The target is the bacterial cell division protein ZapA.

Target sequence: MRSFNLKILGTEVSFKSEADHDTVERAKTLVEERYETLYSPGMPISKEKLLTFLVLGLADDYLQTAEKLQALEERLQRLTMRVEGCTEDPAAPQE

Starting minibinder sequence: DLYYYRLAEYAERQLRELGGEALEEMAEYLRKLYRLAEEIRRSGDEEERDALIRRFRWLFAVVMDYVNDKRQ

The predicted pose of the binder on its target:
Amino acid sequence: MRSFNLKILGTEVSFKSEADHDTVERAKTLVEERYETLYSPGMPISKEKLLTFLVLGLADDYLQTAEKLQALEERLQRLTMRVEGCTEDPAAPQE
Amino acid sequence: DLYYYRLAEYAERQLRELGGEALEEMAEYLRKLYRLAEEIRRSGDEEERDALIRRFRWLFAVVMDYVNDKRQ
């Protein structure tokens, strides 16, 4: 269990987690980079709305990545099955 | 090839219809949209291009939400 004290998007949070420190820091960096895309000083849009769009954008990224991962796993499964079938066929003796 | 540039132009026209004050308030957002459109056009890496497109899409949503709010 590790203790974390972060300042993220102007808010301080403290918590305990089994997460690696590097993982948490990378997550913070990602969130702040995506926020900078949506943010502009003096903007006439509330921070609450901006955070809503940020959360939606991160959820969209997650779903896109999850779908790509699943597709890759299925492709690897199909390739593995073809290799095993090919090996099994040539190994069958013709007597 | 110029699709995202045309979307940025659409956002600009929507802001101009609201008036000069709205266009001025969102000037930095329009600059960001045009910059992203150009980065998308120049991107050679498909994964990076896809990420840029998603960033453009959400920034565009922010701009259009502002436009819709002002029309009410």

All structures and binding effects described here are computed predictions, not measurements.

## Candidate 1

Problem: How does the starting binder respond to R55->Y and W58->R, both in helix 3?

Solution: The candidate scores far below its parent and is dropped. Binder W58 originally lies against target F53, L56, G57 and D60, while binder R55 rests on target T37. No reliable complex is predicted for the candidate. Putting a charge on a largely nonpolar patch is a plausible cause, but either mutation could contribute.

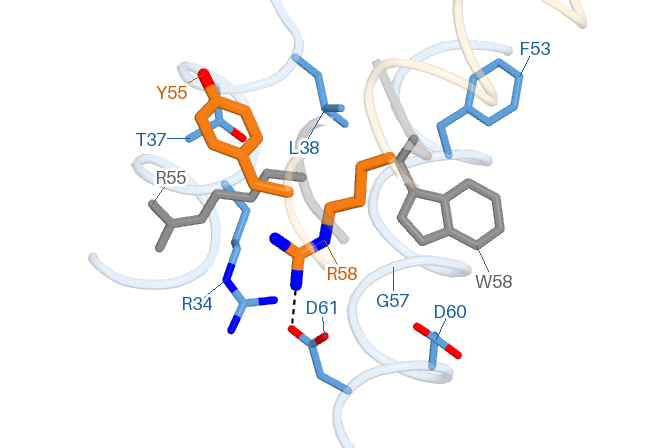
W58->R and R55->Y, with old side chains gray, new ones orange, and target residues including R34, T37, F53 and D60 blue. Here and below, any dashes link polar atoms that lie close in one sampled model; the text follows the consensus of the predictions, so the two can differ.

## Candidate 2

Problem: What follows from E25->A and Y29->P in binder helix 2?

Solution: This pair scores far above the start and becomes the parent. Binder A25 still meets target P44. Binder P29 touches target S40, giving up the tyrosine's contacts with target L38 and M43, including a hydrogen bond to the L38 backbone. These contacts do not explain the gain.

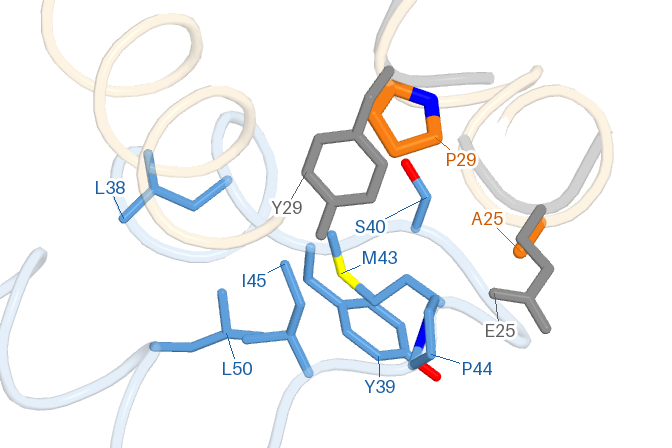
Y29->P and E25->A beside target L38, S40, M43 and P44.

## Candidate 3

Problem: How does M26->N, in binder helix 2, compare with the parent?

Solution: It scores below the parent, so methionine stays. Binder M26 nestles against target P44 and I45, whereas asparagine only grazes target M43. A short polar side chain probably covers this nonpolar loop poorly, and a new salt bridge from binder E47 to target K68 does not compensate.

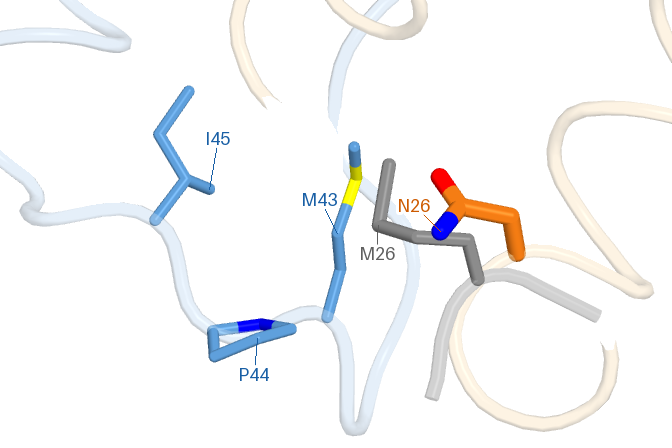
M26->N beside target M43, P44 and I45.

## Candidate 4

Problem: What happens when the binder takes K32->D in helix 2 and D50->L in helix 3?

Solution: Scoring below the parent, the pair is set aside. Binder K32 donates hydrogen bonds to the backbone of target E36 and Y39; aspartate cannot, and merely brushes target S40. Binder position 50 loses a faint contact with target K68. The missing hydrogen bonds seem the likelier cost.

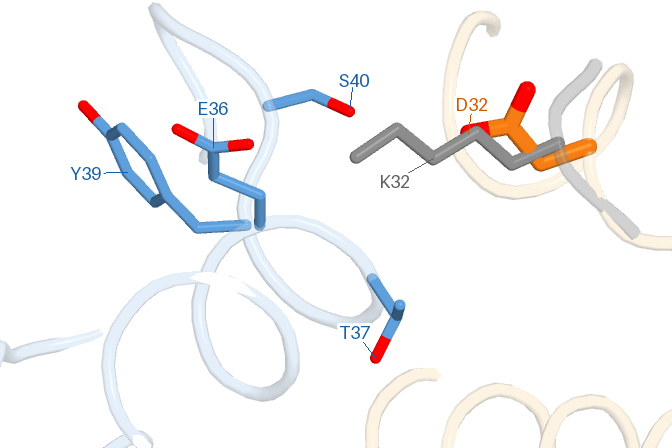
K32->D near target E36, T37, Y39 and S40.

## Candidate 5

Problem: Where do P29->D and K32->P, both in helix 2, leave the binder?

Solution: It scores far below the parent, and neither mutation is kept. Binder D29 forms a hydrogen bond to target S40, but P32 loses the lysine's bonds to the target backbone. Proline may also distort this turn of the helix.

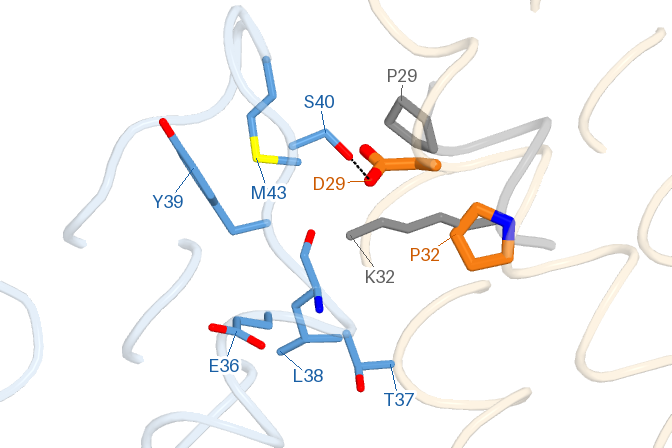
P29->D and K32->P with target E36, Y39, S40 and M43.

## Candidate 6

Problem: What is the effect of K32->Q with L36->V in binder helix 2?

Solution: The result scores far below the parent and is discarded. Neither new residue holds a lasting contact, so the lysine's backbone bonds and the leucine's light touch on target T37 disappear. Glutamine can donate hydrogen bonds, which suggests that lysine's reach or charge matters, although valine's poor fit to helices may contribute.

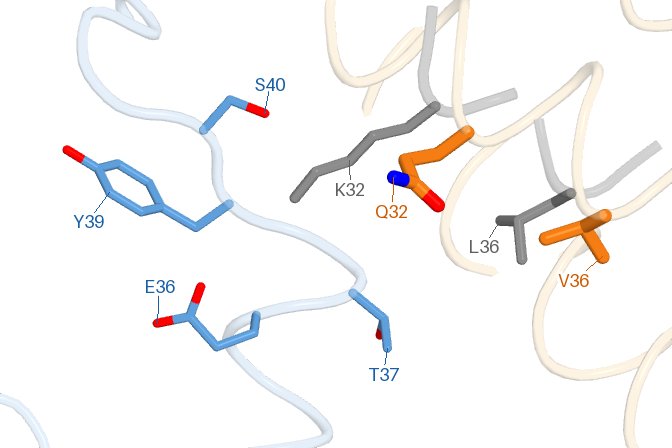
K32->Q and L36->V near target E36, T37, Y39 and S40.

## Candidate 7

Problem: How does L36->D, in binder helix 2, fare alone?

Solution: This candidate scores below the parent, which keeps its leucine. Aspartate loses the marginal contact with target T37, and nearby binder K32 loses its bond to the backbone of target E36. Leucine may help hold helix 2 in position despite touching little of the target.

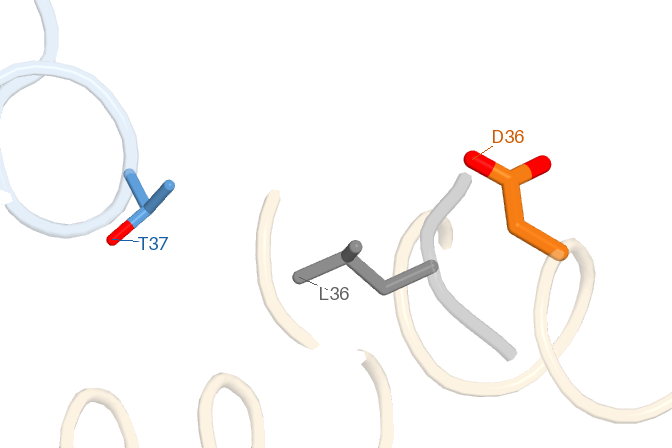
L36->D beside target T37.

## Candidate 8

Problem: What do R54->G and L59->D do in binder helix 3?

Solution: Together they score far below the parent and are rejected. In the parent, binder R54 forms a salt bridge with target D61, and binder L59 leans on target L38. The candidate cannot be placed with confidence. Glycine may loosen the helix, and aspartate probably makes a poor neighbour for leucine.

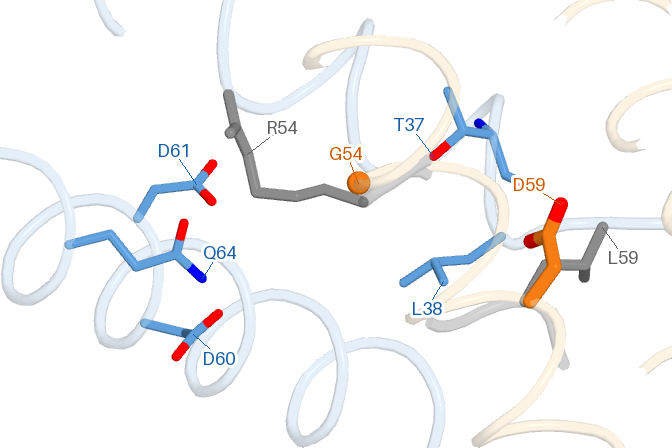
R54->G and L59->D with target L38, D60, D61 and Q64.

## Candidate 9

Problem: How does the binder fare with A25->G in helix 2 and L59->W in helix 3?

Solution: It scores far below the parent, which stands. The old side chains meet target P44 and L38 respectively, but the new complex is too uncertain to assign contacts. Tryptophan may crowd target L38, glycine may destabilize helix 2, or both.

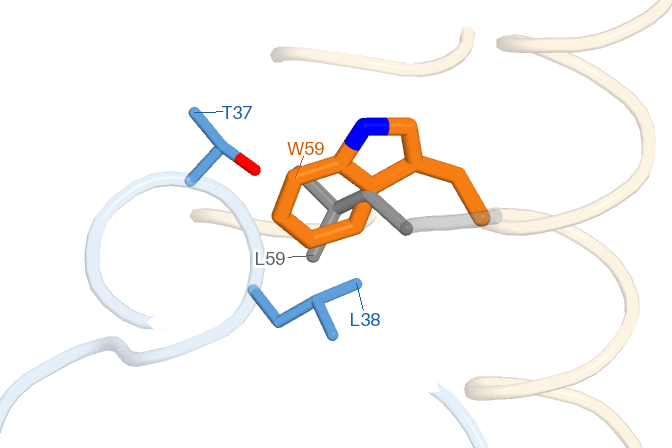
L59->W beside target T37 and L38.

## Candidate 10

Problem: What comes of A25->Q in binder helix 2?

Solution: The candidate scores about level with the parent, and alanine remains. Both side chains touch target P44, so the extra length and polar amide appear to add little here.

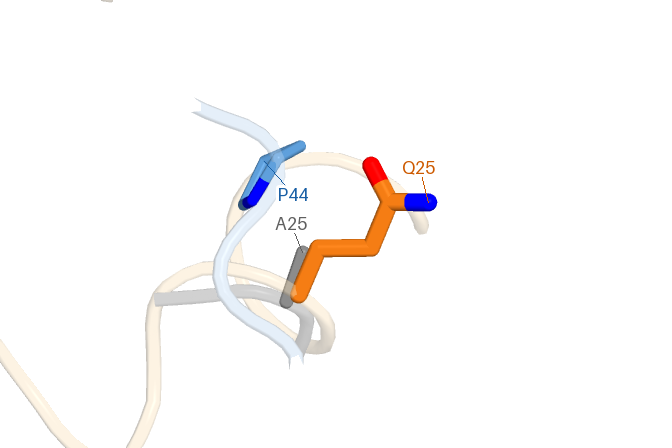
A25->Q next to target P44.

## Candidate 11

Problem: Where does a binder with E47->D and L59->A, both in helix 3, land?

Solution: It scores above the parent and replaces it. Binder D47 makes a salt bridge to target K68 that the parent's glutamate lacks. Binder A59 only skims target T37 and L38, while binder R54 gains packing against target D60 and Q64. The smaller residue at 59 may let helix 3 settle differently, but neither mutation can be credited alone.

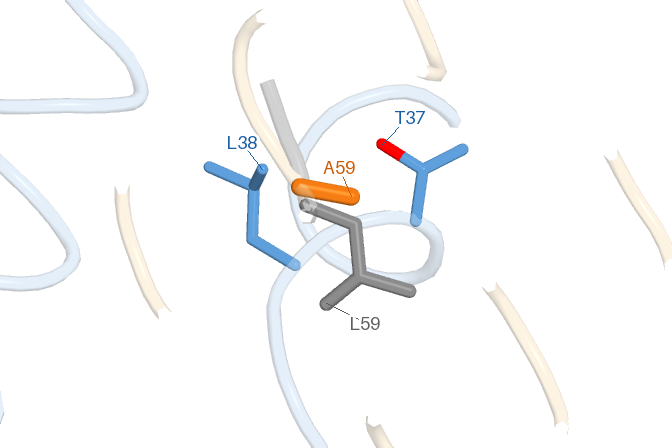
L59->A beside target T37 and L38.

## Candidate 12

Problem: What results from D47->K and R54->L in binder helix 3?

Solution: The pair scores below the parent and is not kept. Binder K47 loses the salt bridge to target K68, whose charge it now shares. Binder L54 still lies against target D60 and D61 but cannot pair with D61 as arginine does. Poorer charge matching is the likely explanation.

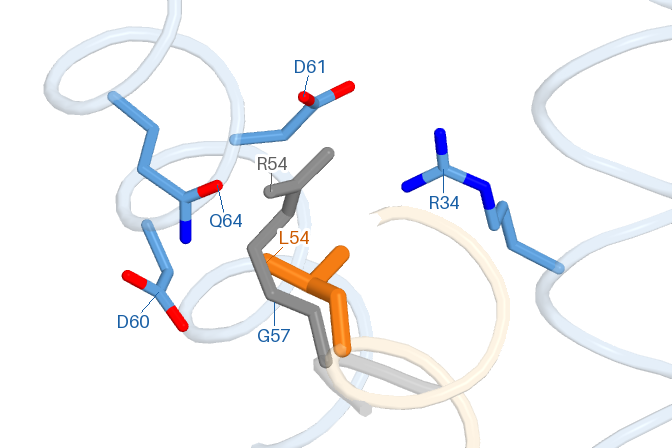
R54->L near target D60, D61 and Q64.

## Candidate 13

Problem: How do D50->E and R57->I, in binder helix 3, affect the design?

Solution: It scores far below the parent, and both are dropped. Binder R57 forms a salt bridge with target D60 in the parent, while binder D50 hardly reaches target K68. The candidate has no dependable binding geometry. Since glutamate preserves the charge at 50, losing the arginine is the stronger suspect.

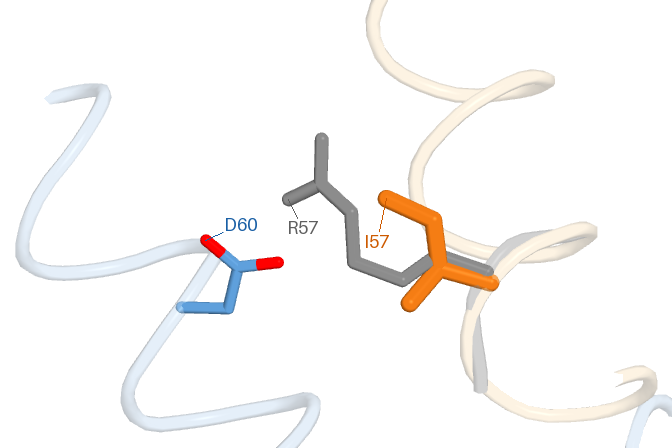
R57->I near target D60, with the candidate overlaid on the parent's pose.

## Candidate 14

Problem: What does M26->Y do in binder helix 2?

Solution: This mutation scores above the parent and is carried forward. Tyrosine covers target M43 and P44, where methionine covers P44 and I45, and binder K32 gains a salt bridge to target E36. Although some packing is lost elsewhere, a broad ring seems to suit this nonpolar loop, consistent with the setback from small, polar asparagine.

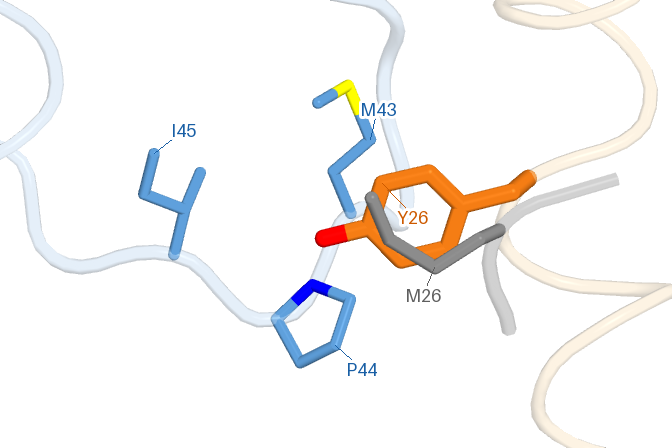
M26->Y beside target M43, P44 and I45.

## Candidate 15

Problem: How does the binder respond to A25->L in helix 2 and D47->T in helix 3?

Solution: It scores roughly even with the parent, which is retained. Binder L25 sits more fully against target P44 than alanine does, while binder T47 gives up the salt bridge to target K68. The effects may cancel, or both may be small.

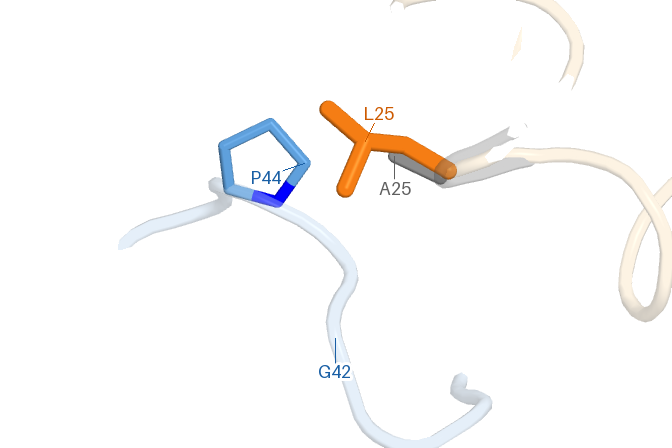
A25->L near target G42 and P44.

## Candidate 16

Problem: What happens with R55->Q and A59->L in binder helix 3?

Solution: The candidate scores far below the parent and is set aside. Binder R55 pairs with target D61 and lies along target R34 despite their like charges; glutamine touches target T37 instead. Binder L59 regains packing on target L38, while binder K32 loses its salt bridge to target E36. Lost charge pairs and renewed bulk at 59 may both contribute.

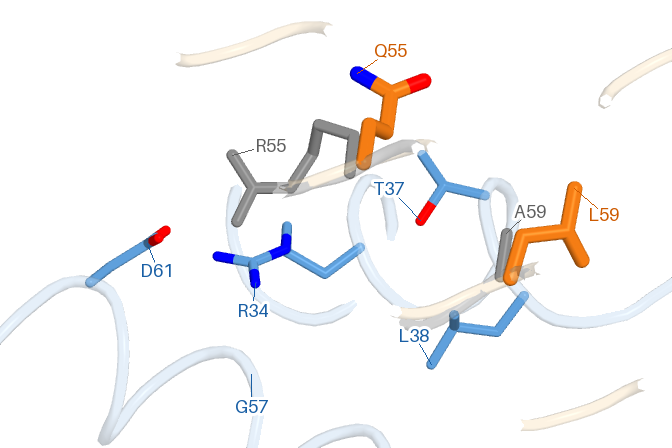
R55->Q and A59->L with target R34, T37, L38 and D61.

## What ZapA wants from a binder

The best design is candidate 14, which scores far above the start and carries E25->A, M26->Y, Y29->P, E47->D and L59->A.

Final sequence: DLYYYRLAEYAERQLRELGGEALEAYAEPLRKLYRLAEEIRRSGDEDERDALIRRFRWAFAVVMDYVNDKRQ

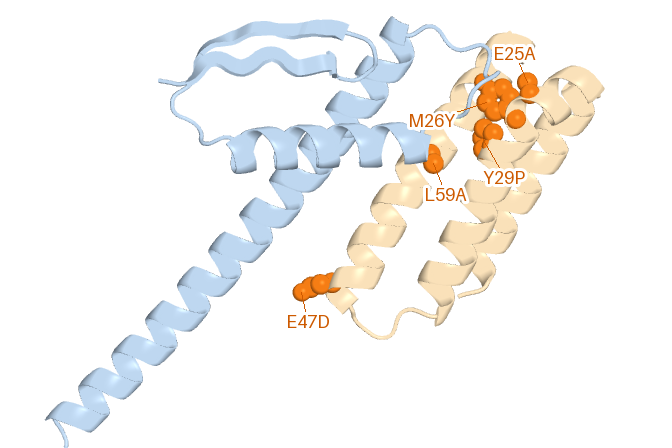
The final complex, with the target pale blue, the binder pale orange and side chains that differ from the start as orange spheres.

The predictions favor a nonpolar centre on binder helix 3, where W58, A61 and V62 gather around target F53. Matching charges surround it: binder R54, R55 and R57 face target D60 and D61, binder D65 and D69 pair with target K49, and binder D47 and D50 with target K68. None of these positions is mutated alone, so their individual worth is uncertain.

On binder helix 2, the predictions favor tyrosine at 26 against target M43 and P44, lysine at 32 reaching the backbone of target E36 and Y39, and leucine at 36. Binder position 25 accepts alanine or glutamine, while proline at 29 and, on helix 3, alanine at 59 each belong to a favorable pair.

The predictions argue against asparagine at binder position 26 and aspartate at 36. With less certainty, because the mutations come in pairs, they also discourage replacing binder K32, W58 or the three interface arginines, and placing a bulky or acidic side chain at 59.